# Minibinder mutations against a Clonostachys SnoaL-like domain

This site on a SnoaL-like domain-containing protein from Clonostachys is chemically mixed. A helix rich in arginine lies beside a loop carrying acidic, hydroxyl and hydrocarbon side chains, so a binder must accommodate both signs of charge while covering nonpolar surface. All structures and binding effects here come from a model, with nothing measured at the bench.

Target sequence: MLPIKTLAVCLVSLPFSSCAPTECCATKFNTPAHYDKVIHNYLNAWNGDLSLVNSTFAPALSLQGDILPNGAGGYSSVGELVHTASDFEQFIRRARSNFEVYTFTLNKWAGSNHNVVGRWTLNAVIADTFVLFPTTLKPGDKVSYNGTDFLTIDPCTGLITEVAIAQDLFSLAVNLGNDVIIQPRS

Starting binder: MDEEDEAQLARILAEFQELVARAGPDFDDEDIEALLAKFPDASPEVRERARQIMRRFVERFHAR

The two are predicted to dock like this:
């Protein structure tokens, strides 16, 4: 009787150790080594190694980010046009085209349960093509700010399926030489 | 450039920022000329200054 109940308890434990469909592939990519690889490859793509894009991002993904003024009197989300790895590559290319130097340094990261979060510092030098944001800076001037990117990973492929960007945009705006004034809409 | 020209350049580059936000692999000089066509009252100097900036951006965008 006891050996059968003990086996039945073990079998019940086994079903709870069997995963939901997304977790059935998952122990391979739920590791510190994989999280370390993903967050570094992610920032290296931002640092200009675009050969990493297709081996880092899932073919279909989402981008969550803040809204920005669009120059036409409204606001646009950075994420509304990013649905594929190719779209994310174009997003990186758009950002990098504003700068002579565009270098992310990883300050810390943590990973668990197919999520990876990295806190970074951007150190950049303004190019003569800079149009990203109002600025008093000149080509060759330095700008720096911080942010945190939260990455979700497909348990079966180990590829990024969601990027959530939380960047210190007020710091960026101030460091670009702006006063930040919050005006209620009429 | 005078104060009016600087304001027009800023308006053109604000429109370019929105154009860039939607840029894809086919982004090219035709998009620049379509944008400049929206500013017929801009002086030739303002239009050429804006064109040079925007063309260098397109070049950087496709680099590597």
């Amino acid at each position: 009787m006891l050996p059968i109940k003990t086996l039945a308890v073990c079998l019940v434990s086994l079903p709870f150790s069997s995963c939901a469909p997304t977790e059935c592939c998952a122990t391979k990519f739920n590791t510190p080594a994989h999280y370390d690889k993903v967050i570094h490859n992610y920032l290296n793509a931002w640092n200009g190694d675009l050969s990493l894009v297709n081996s880092t991002f899932a073919p279909a993904l989402s981008l969550q980010g803040d809204i920005l003024p669009n120059g036409a009197g409204g606001y646009s989300s950075v994420g509304e046009l990013v649905h594929t790895a190719s779209d994310f590559e174009q997003f990186i290319r758009r950002a990098r085209s504003n700068f002579e130097v565009y270098t992310f340094t990883l300050n810390k990261w943590a990973g668990s349960n197919h999520n990876v979060v990295g806190r970074w510092t951007l150190n950049a030098v303004i190019a003569d093509t800079f149009v990203l944001f109002p600025t008093t800076l000149k080509p060759g001037d330095k700008v720096s700010y911080n942010g945190t990117d939260f990455l979700t990973i497909d348990p079966c492929t180990g590829l990024i399926t969601e990027v959530a960007i939380a960047q210190d945009l007020f710091s960026l705006a101030v460091n670009l030489g702006n006063d930040v004034i919050i005006q209620p809409r009429s | 450039m005078d104060e009016e020209d600087e304001a027009q350049l800023a308006r053109i580059l604000a429109e370019f920022q929105e154009l860039v936000a939607r840029a894809g692999p086919d982004f090219d000089d035709e998009d620049i000329e379509a944008l400049l066509a929206k500013f017929p009252d801009a002086s030739p100097e303002v239009r050429e200054r804006a064109r040079q900036i925007m063309r260098r951006f397109v070049e950087r965008f496709h680099a590597r």

The binder has 64 residues, so any higher-numbered residue belongs to the target. It meets the site mainly through its first and third helices. Each variant is built on, and compared with, the best design so far, called the template.

## Phe57 to Met

Phe57, in the binder's third helix, rests against target Ser97, Thr129 and Val131. The Met variant loses much of its predicted affinity. No reliable pose emerges, perhaps because a flexible chain cannot replace a broad, rigid ring.

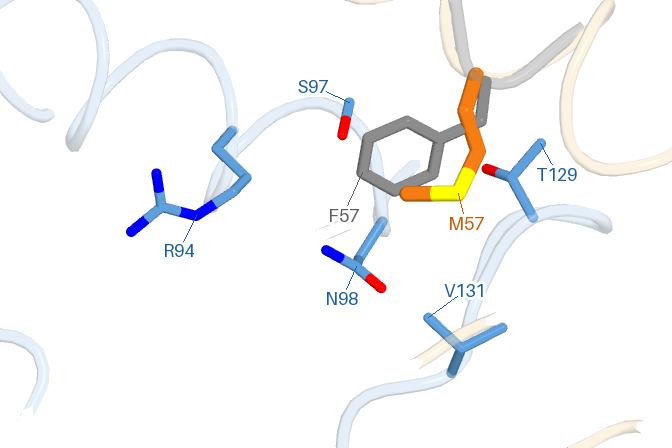
Phe57 to Met, with the old side chain gray, the new one orange, and target residues including Ser97, Thr129 and Val131 blue. Dashes in these pictures mark polar contacts in a single prediction; some don't hold up in repeat predictions, and the text doesn't count them.

## Phe57 to Leu

The same ring gives way to a branched hydrocarbon. With Leu in place, the binder is predicted to underperform the template badly. Its placement is uncertain, suggesting that hydrophobicity alone is insufficient here.

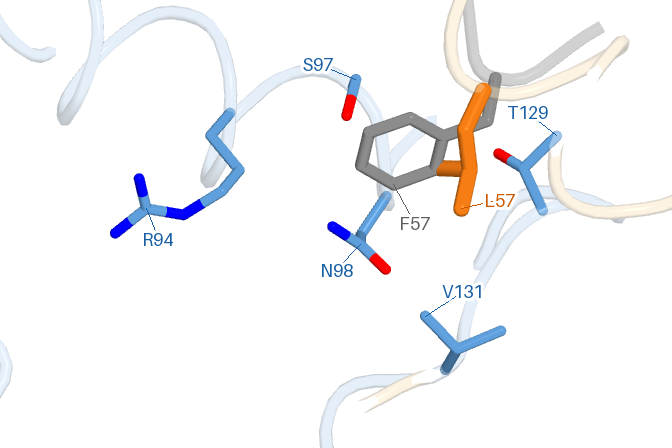
Phe57 to Leu, with target Ser97, Thr129 and Val131.

## Leu13 to Ile, Phe16 to Gln, Phe57 to Met

Binder Phe16 and Phe57 both lean on target Val131, which Leu13 only grazes. Predicted affinity is far lower than the template's. The model settles on no pose, and since Met57 alone does the same, the first-helix mutations cannot be judged.

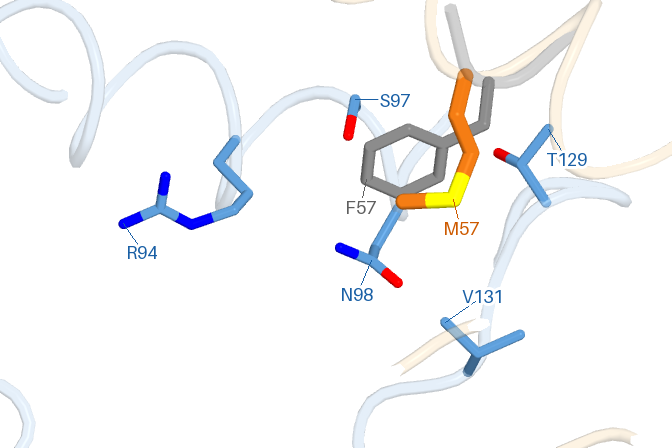
Phe57 to Met in the triple variant, with target Ser97, Thr129 and Val131.

## Phe57 to Ile

Ile replaces the ring that bridges target Ser97 and Val131. This binder is expected to bind much more weakly than the template. No dependable complex results; a side chain branching near the backbone probably fits this space poorly.

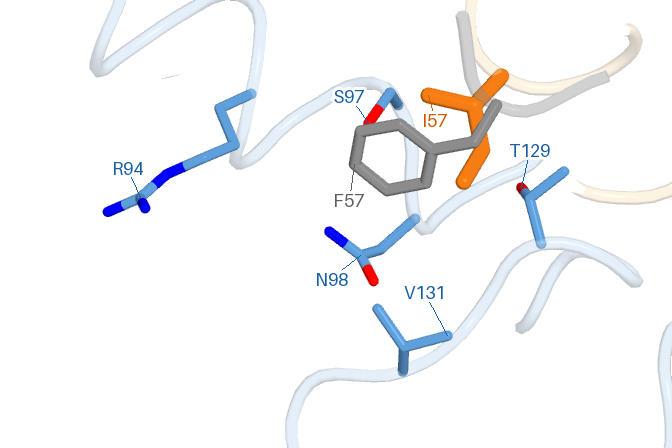
Phe57 to Ile, with target Ser97, Thr129 and Val131.

## Ile53 to Val, Phe57 to Tyr, Phe61 to Tyr

Binder Ile53 brushes the target loop that Phe57 contacts, while Phe61 lies against target Gln90, Arg93 and Arg94. By the model's reckoning, this variant is a weaker binder than the template.

Tyr57 keeps the ring contacts and hydrogen-bonds to the Arg94 backbone. Val53 packs against Thr129, and binder Ala21 reaches Arg94. However, Tyr61 loses Gln90, and binder Ala63 loses a backbone hydrogen bond to Arg93. Burying hydroxyls may be costly, but no single mutation can be blamed.

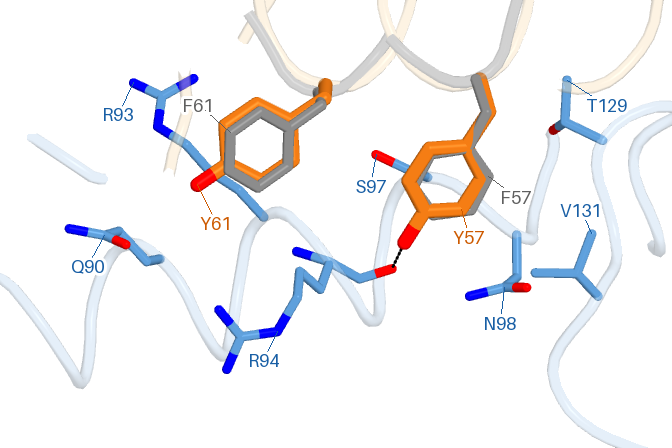
Phe57 to Tyr and Phe61 to Tyr, with target Gln90, Arg93, Arg94, Ser97 and Thr129.

## Arg56 to Glu

Arg56, in the binder's third helix, forms a salt bridge with target Asp128. When Glu is modeled, the complex is severely destabilized. The binder has no clear pose, probably because an attractive charge pair becomes a repulsive one.

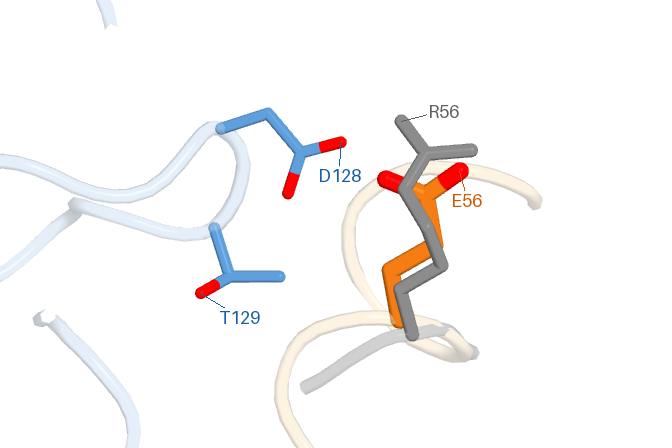
Arg56 to Glu, laid onto the template's pose, with target Asp128 and Thr129.

## Ile53 to Pro, Arg56 to Asn, Phe57 to Asp

All three binder residues face the target loop around Asp128 and Thr129. The variant suffers a large loss of predicted affinity and cannot be placed reliably. Proline can break the helix, Asn cannot form the salt bridge, and Asp trades a ring for a charge; any could be responsible.

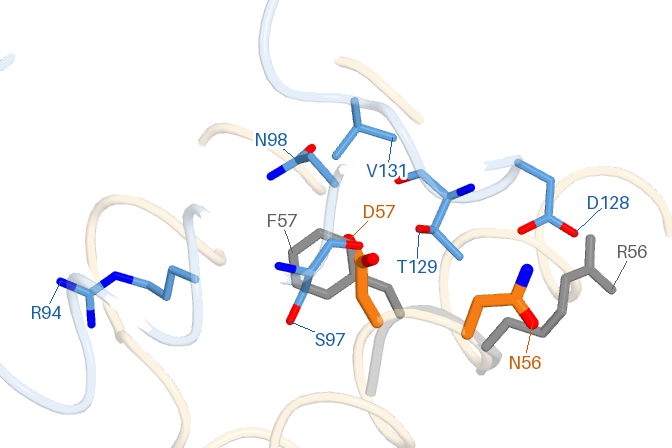
Arg56 to Asn and Phe57 to Asp, laid onto the template's pose, with target Ser97, Asp128, Thr129 and Val131.

## Val20 to Lys

Val20, in the binder's first helix, sits against target Arg94. With Lys in place, the binder falls far short of the template in predicted binding. No trustworthy pose remains, plausibly because Lys brings a positive charge close to the arginine.

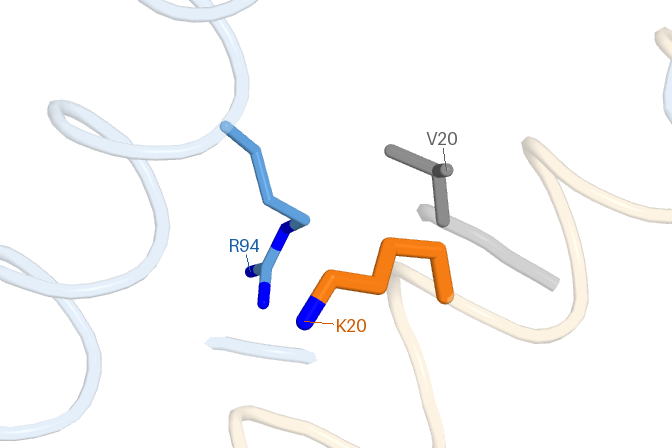
Val20 to Lys, with target Arg94.

## Gln17 to Asn

Gln17, also in the first helix, hydrogen-bonds to the backbone of target Leu132. Computed affinity is higher for the Asn variant, which becomes the template.

Asn17 gives up that bond and packs against Val131, while binder Ala21 gains contact with Arg94. The shorter amide may let the helix settle more snugly.

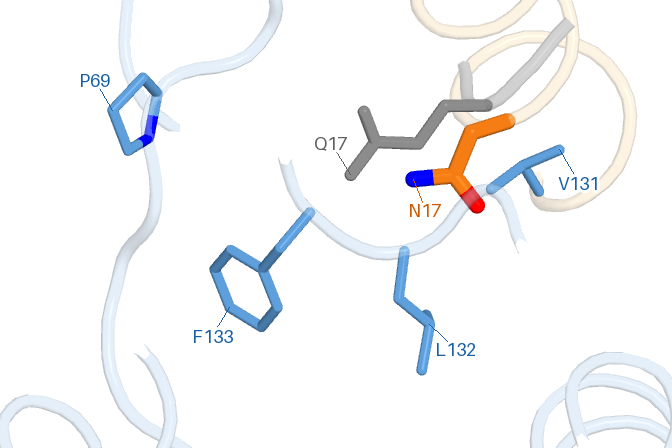
Gln17 to Asn, with target Val131 and Leu132.

## Phe57 to Thr

In this template, binder Phe57 touches target Arg94 as well as Ser97, Thr129 and Val131. The Thr variant is predicted to bind far more weakly. Its pose is unresolved, and Thr is probably too small to span these residues.

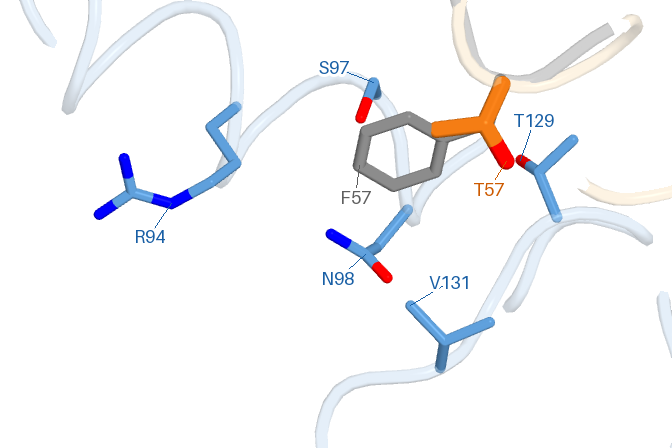
Phe57 to Thr, with target Arg94, Ser97, Thr129 and Val131.

## Arg64 to Gln

Arg64, the binder's last residue, hydrogen-bonds to the backbone of target Gly48. The model rates the Gln variant a stronger binder, and it becomes the template.

Gln64 instead lies against Arg93 and hydrogen-bonds to Arg96. A neutral amide probably suits these arginines better than another positive charge.

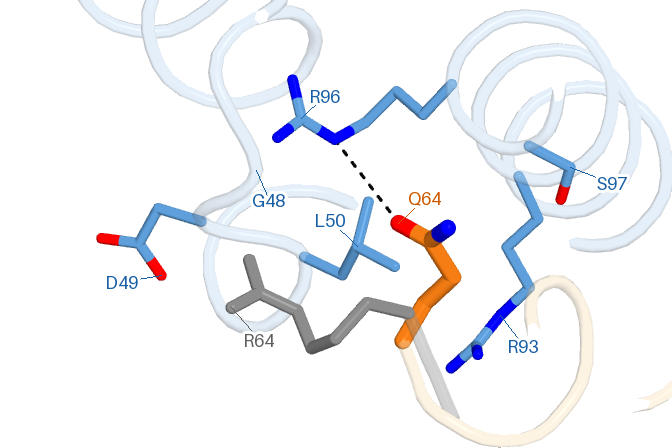
Arg64 to Gln, with target Gly48, Arg93 and Arg96.

## Asn17 to Tyr, Phe61 to Tyr, His62 to Lys

Binder Asn17 contacts target Val131, Phe61 lies along the arginine-rich helix, and His62 skims Arg93. With all three mutations modeled, the complex is about as stable as before, and the template stays.

Tyr17 hydrogen-bonds to Asn98 and packs against Val131 and Leu132, Tyr61 hydrogen-bonds to Gln90, and Lys62 remains peripheral. Losses may offset these gains: binder Phe16 leaves Val131, Pro25 leaves Gln90, and position 61 drops its backbone bond to Arg93.

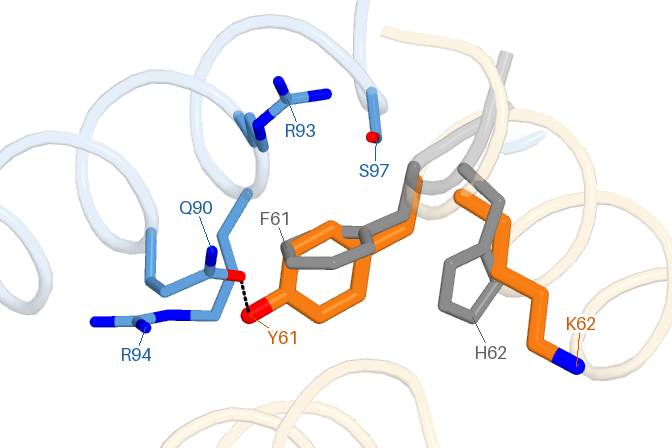
Phe61 to Tyr and His62 to Lys, with target Gln90, Arg93, Arg94 and Ser97.

## Pro40 to Ser

Pro40 sits in a binder loop with no lasting target contact. The Ser variant keeps roughly the same predicted affinity and is not adopted. Ser also stays clear of the target, which likely explains the indifference.

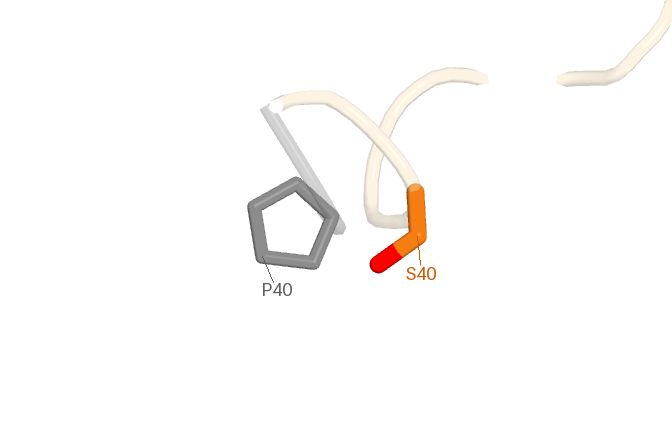
Pro40 to Ser, with no target residue near enough to draw.

## Phe16 to Leu, Asn17 to Glu, Phe57 to Leu

All three binder residues contact target Val131. With these mutations in place, the binder is predicted to trail the template by a wide margin. No convincing pose appears. Leu57 alone had that effect earlier, so little can be inferred about the other two.

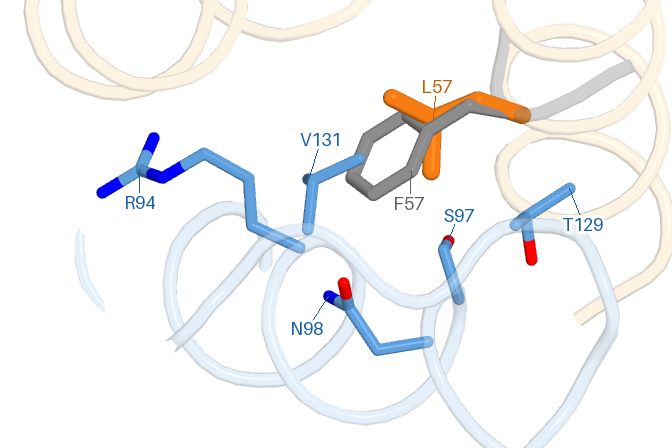
Phe57 to Leu in the triple variant, with target Arg94, Ser97, Thr129 and Val131.

## Phe57 to His

A smaller, polar ring replaces the binder's phenyl between target Arg94 and Val131. Predicted affinity is similar to that of the template, which is retained.

His57 packs against Ser97 and Thr129 and hydrogen-bonds to the Thr129 backbone. That bond may compensate for losing Arg94 and Val131, along with binder Ala21's contact with Arg94. Set beside Met, Leu, Ile and Thr, this suggests that a flat ring matters more than hydrophobicity.

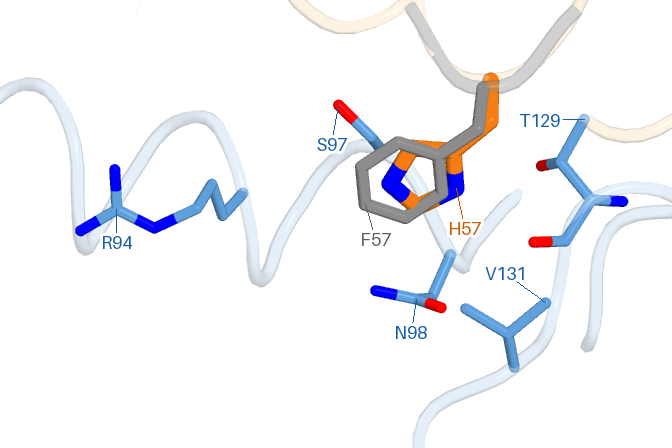
Phe57 to His, with target Arg94, Ser97, Thr129 and Val131.

## Leu13 to Phe, Val20 to His, His62 to Asn

Binder Leu13 now packs against target Val131, while Val20 and His62 only graze Arg94 and Arg93, respectively. This variant is expected to bind more strongly and becomes the template.

Phe13 keeps the Val131 contact; His20 and Asn62 remain marginal. Elsewhere on the binder, Ala14 meets Asn70, Glu18 hydrogen-bonds to the Ser77 backbone, and Asn17 swaps its packing on Val131 for a hydrogen bond to that residue's backbone. Pro25 and Arg60 lose packing against Gln90 and Ser97, respectively. The first helix may be better seated, though the three mutations share the credit.

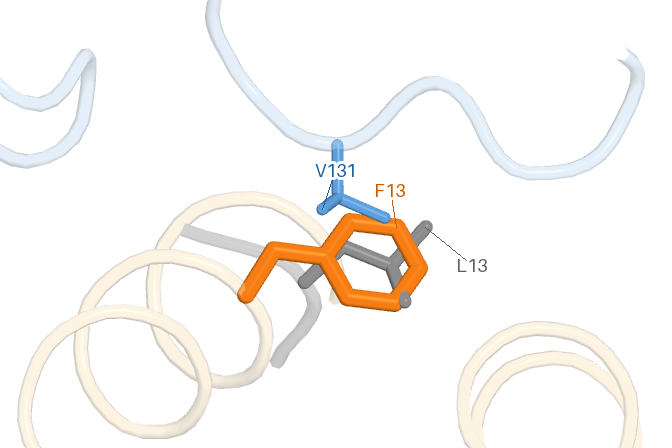
Leu13 to Phe, with target Val131.

## Pro25 to Leu

Pro25, in a binder loop, makes only faint contact with target Gln90. The model finds the Leu variant about as good a binder as the template, which stays. Leu25 merely brushes Arg93, and binder Gln64 loses a backbone hydrogen bond to that arginine, apparently at little cost.

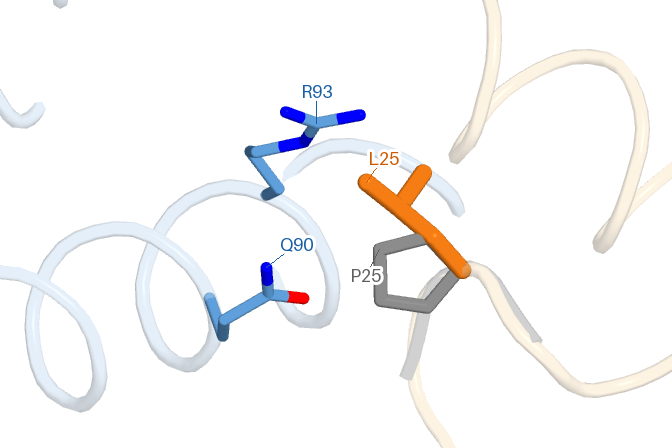
Pro25 to Leu, with target Gln90 and Arg93.

## The resulting design

The best design carries Leu13 to Phe, Gln17 to Asn, Val20 to His, His62 to Asn and Arg64 to Gln. Its predicted binding is far better than the starting binder's, and its interface is modeled with confidence.

Final binder: MDEEDEAQLARIFAEFNELHARAGPDFDDEDIEALLAKFPDASPEVRERARQIMRRFVERFNAQ

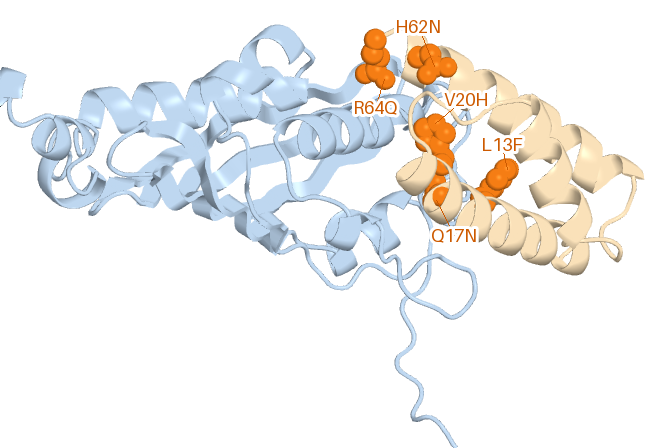
The final complex, with the target pale blue, the binder pale orange and the mutated side chains as orange spheres.

## What this target wants

The predictions favor a flat ring at binder position 57, either Phe or His, against target Ser97 and Thr129. Beside it, they favor Arg56 paired with Asp128. Binder Phe61 covers Gln90, Arg93 and Arg94, and Arg60 hydrogen-bonds to Thr129 and the backbone of Ser97 and Phe99, although neither is tested alone.

On the first helix, the favored arrangement surrounds target Val131 with Phe13, Phe16 and the short amide of Asn17, while Glu18 bonds to Ser77. At position 64, neutral Gln is preferred to Arg. Loop positions 25 and 40 tolerate the substitutions tried.

The predictions argue against nonaromatic side chains at 57, an acid at 56, and Lys at 20, next to the target's arginine-rich helix.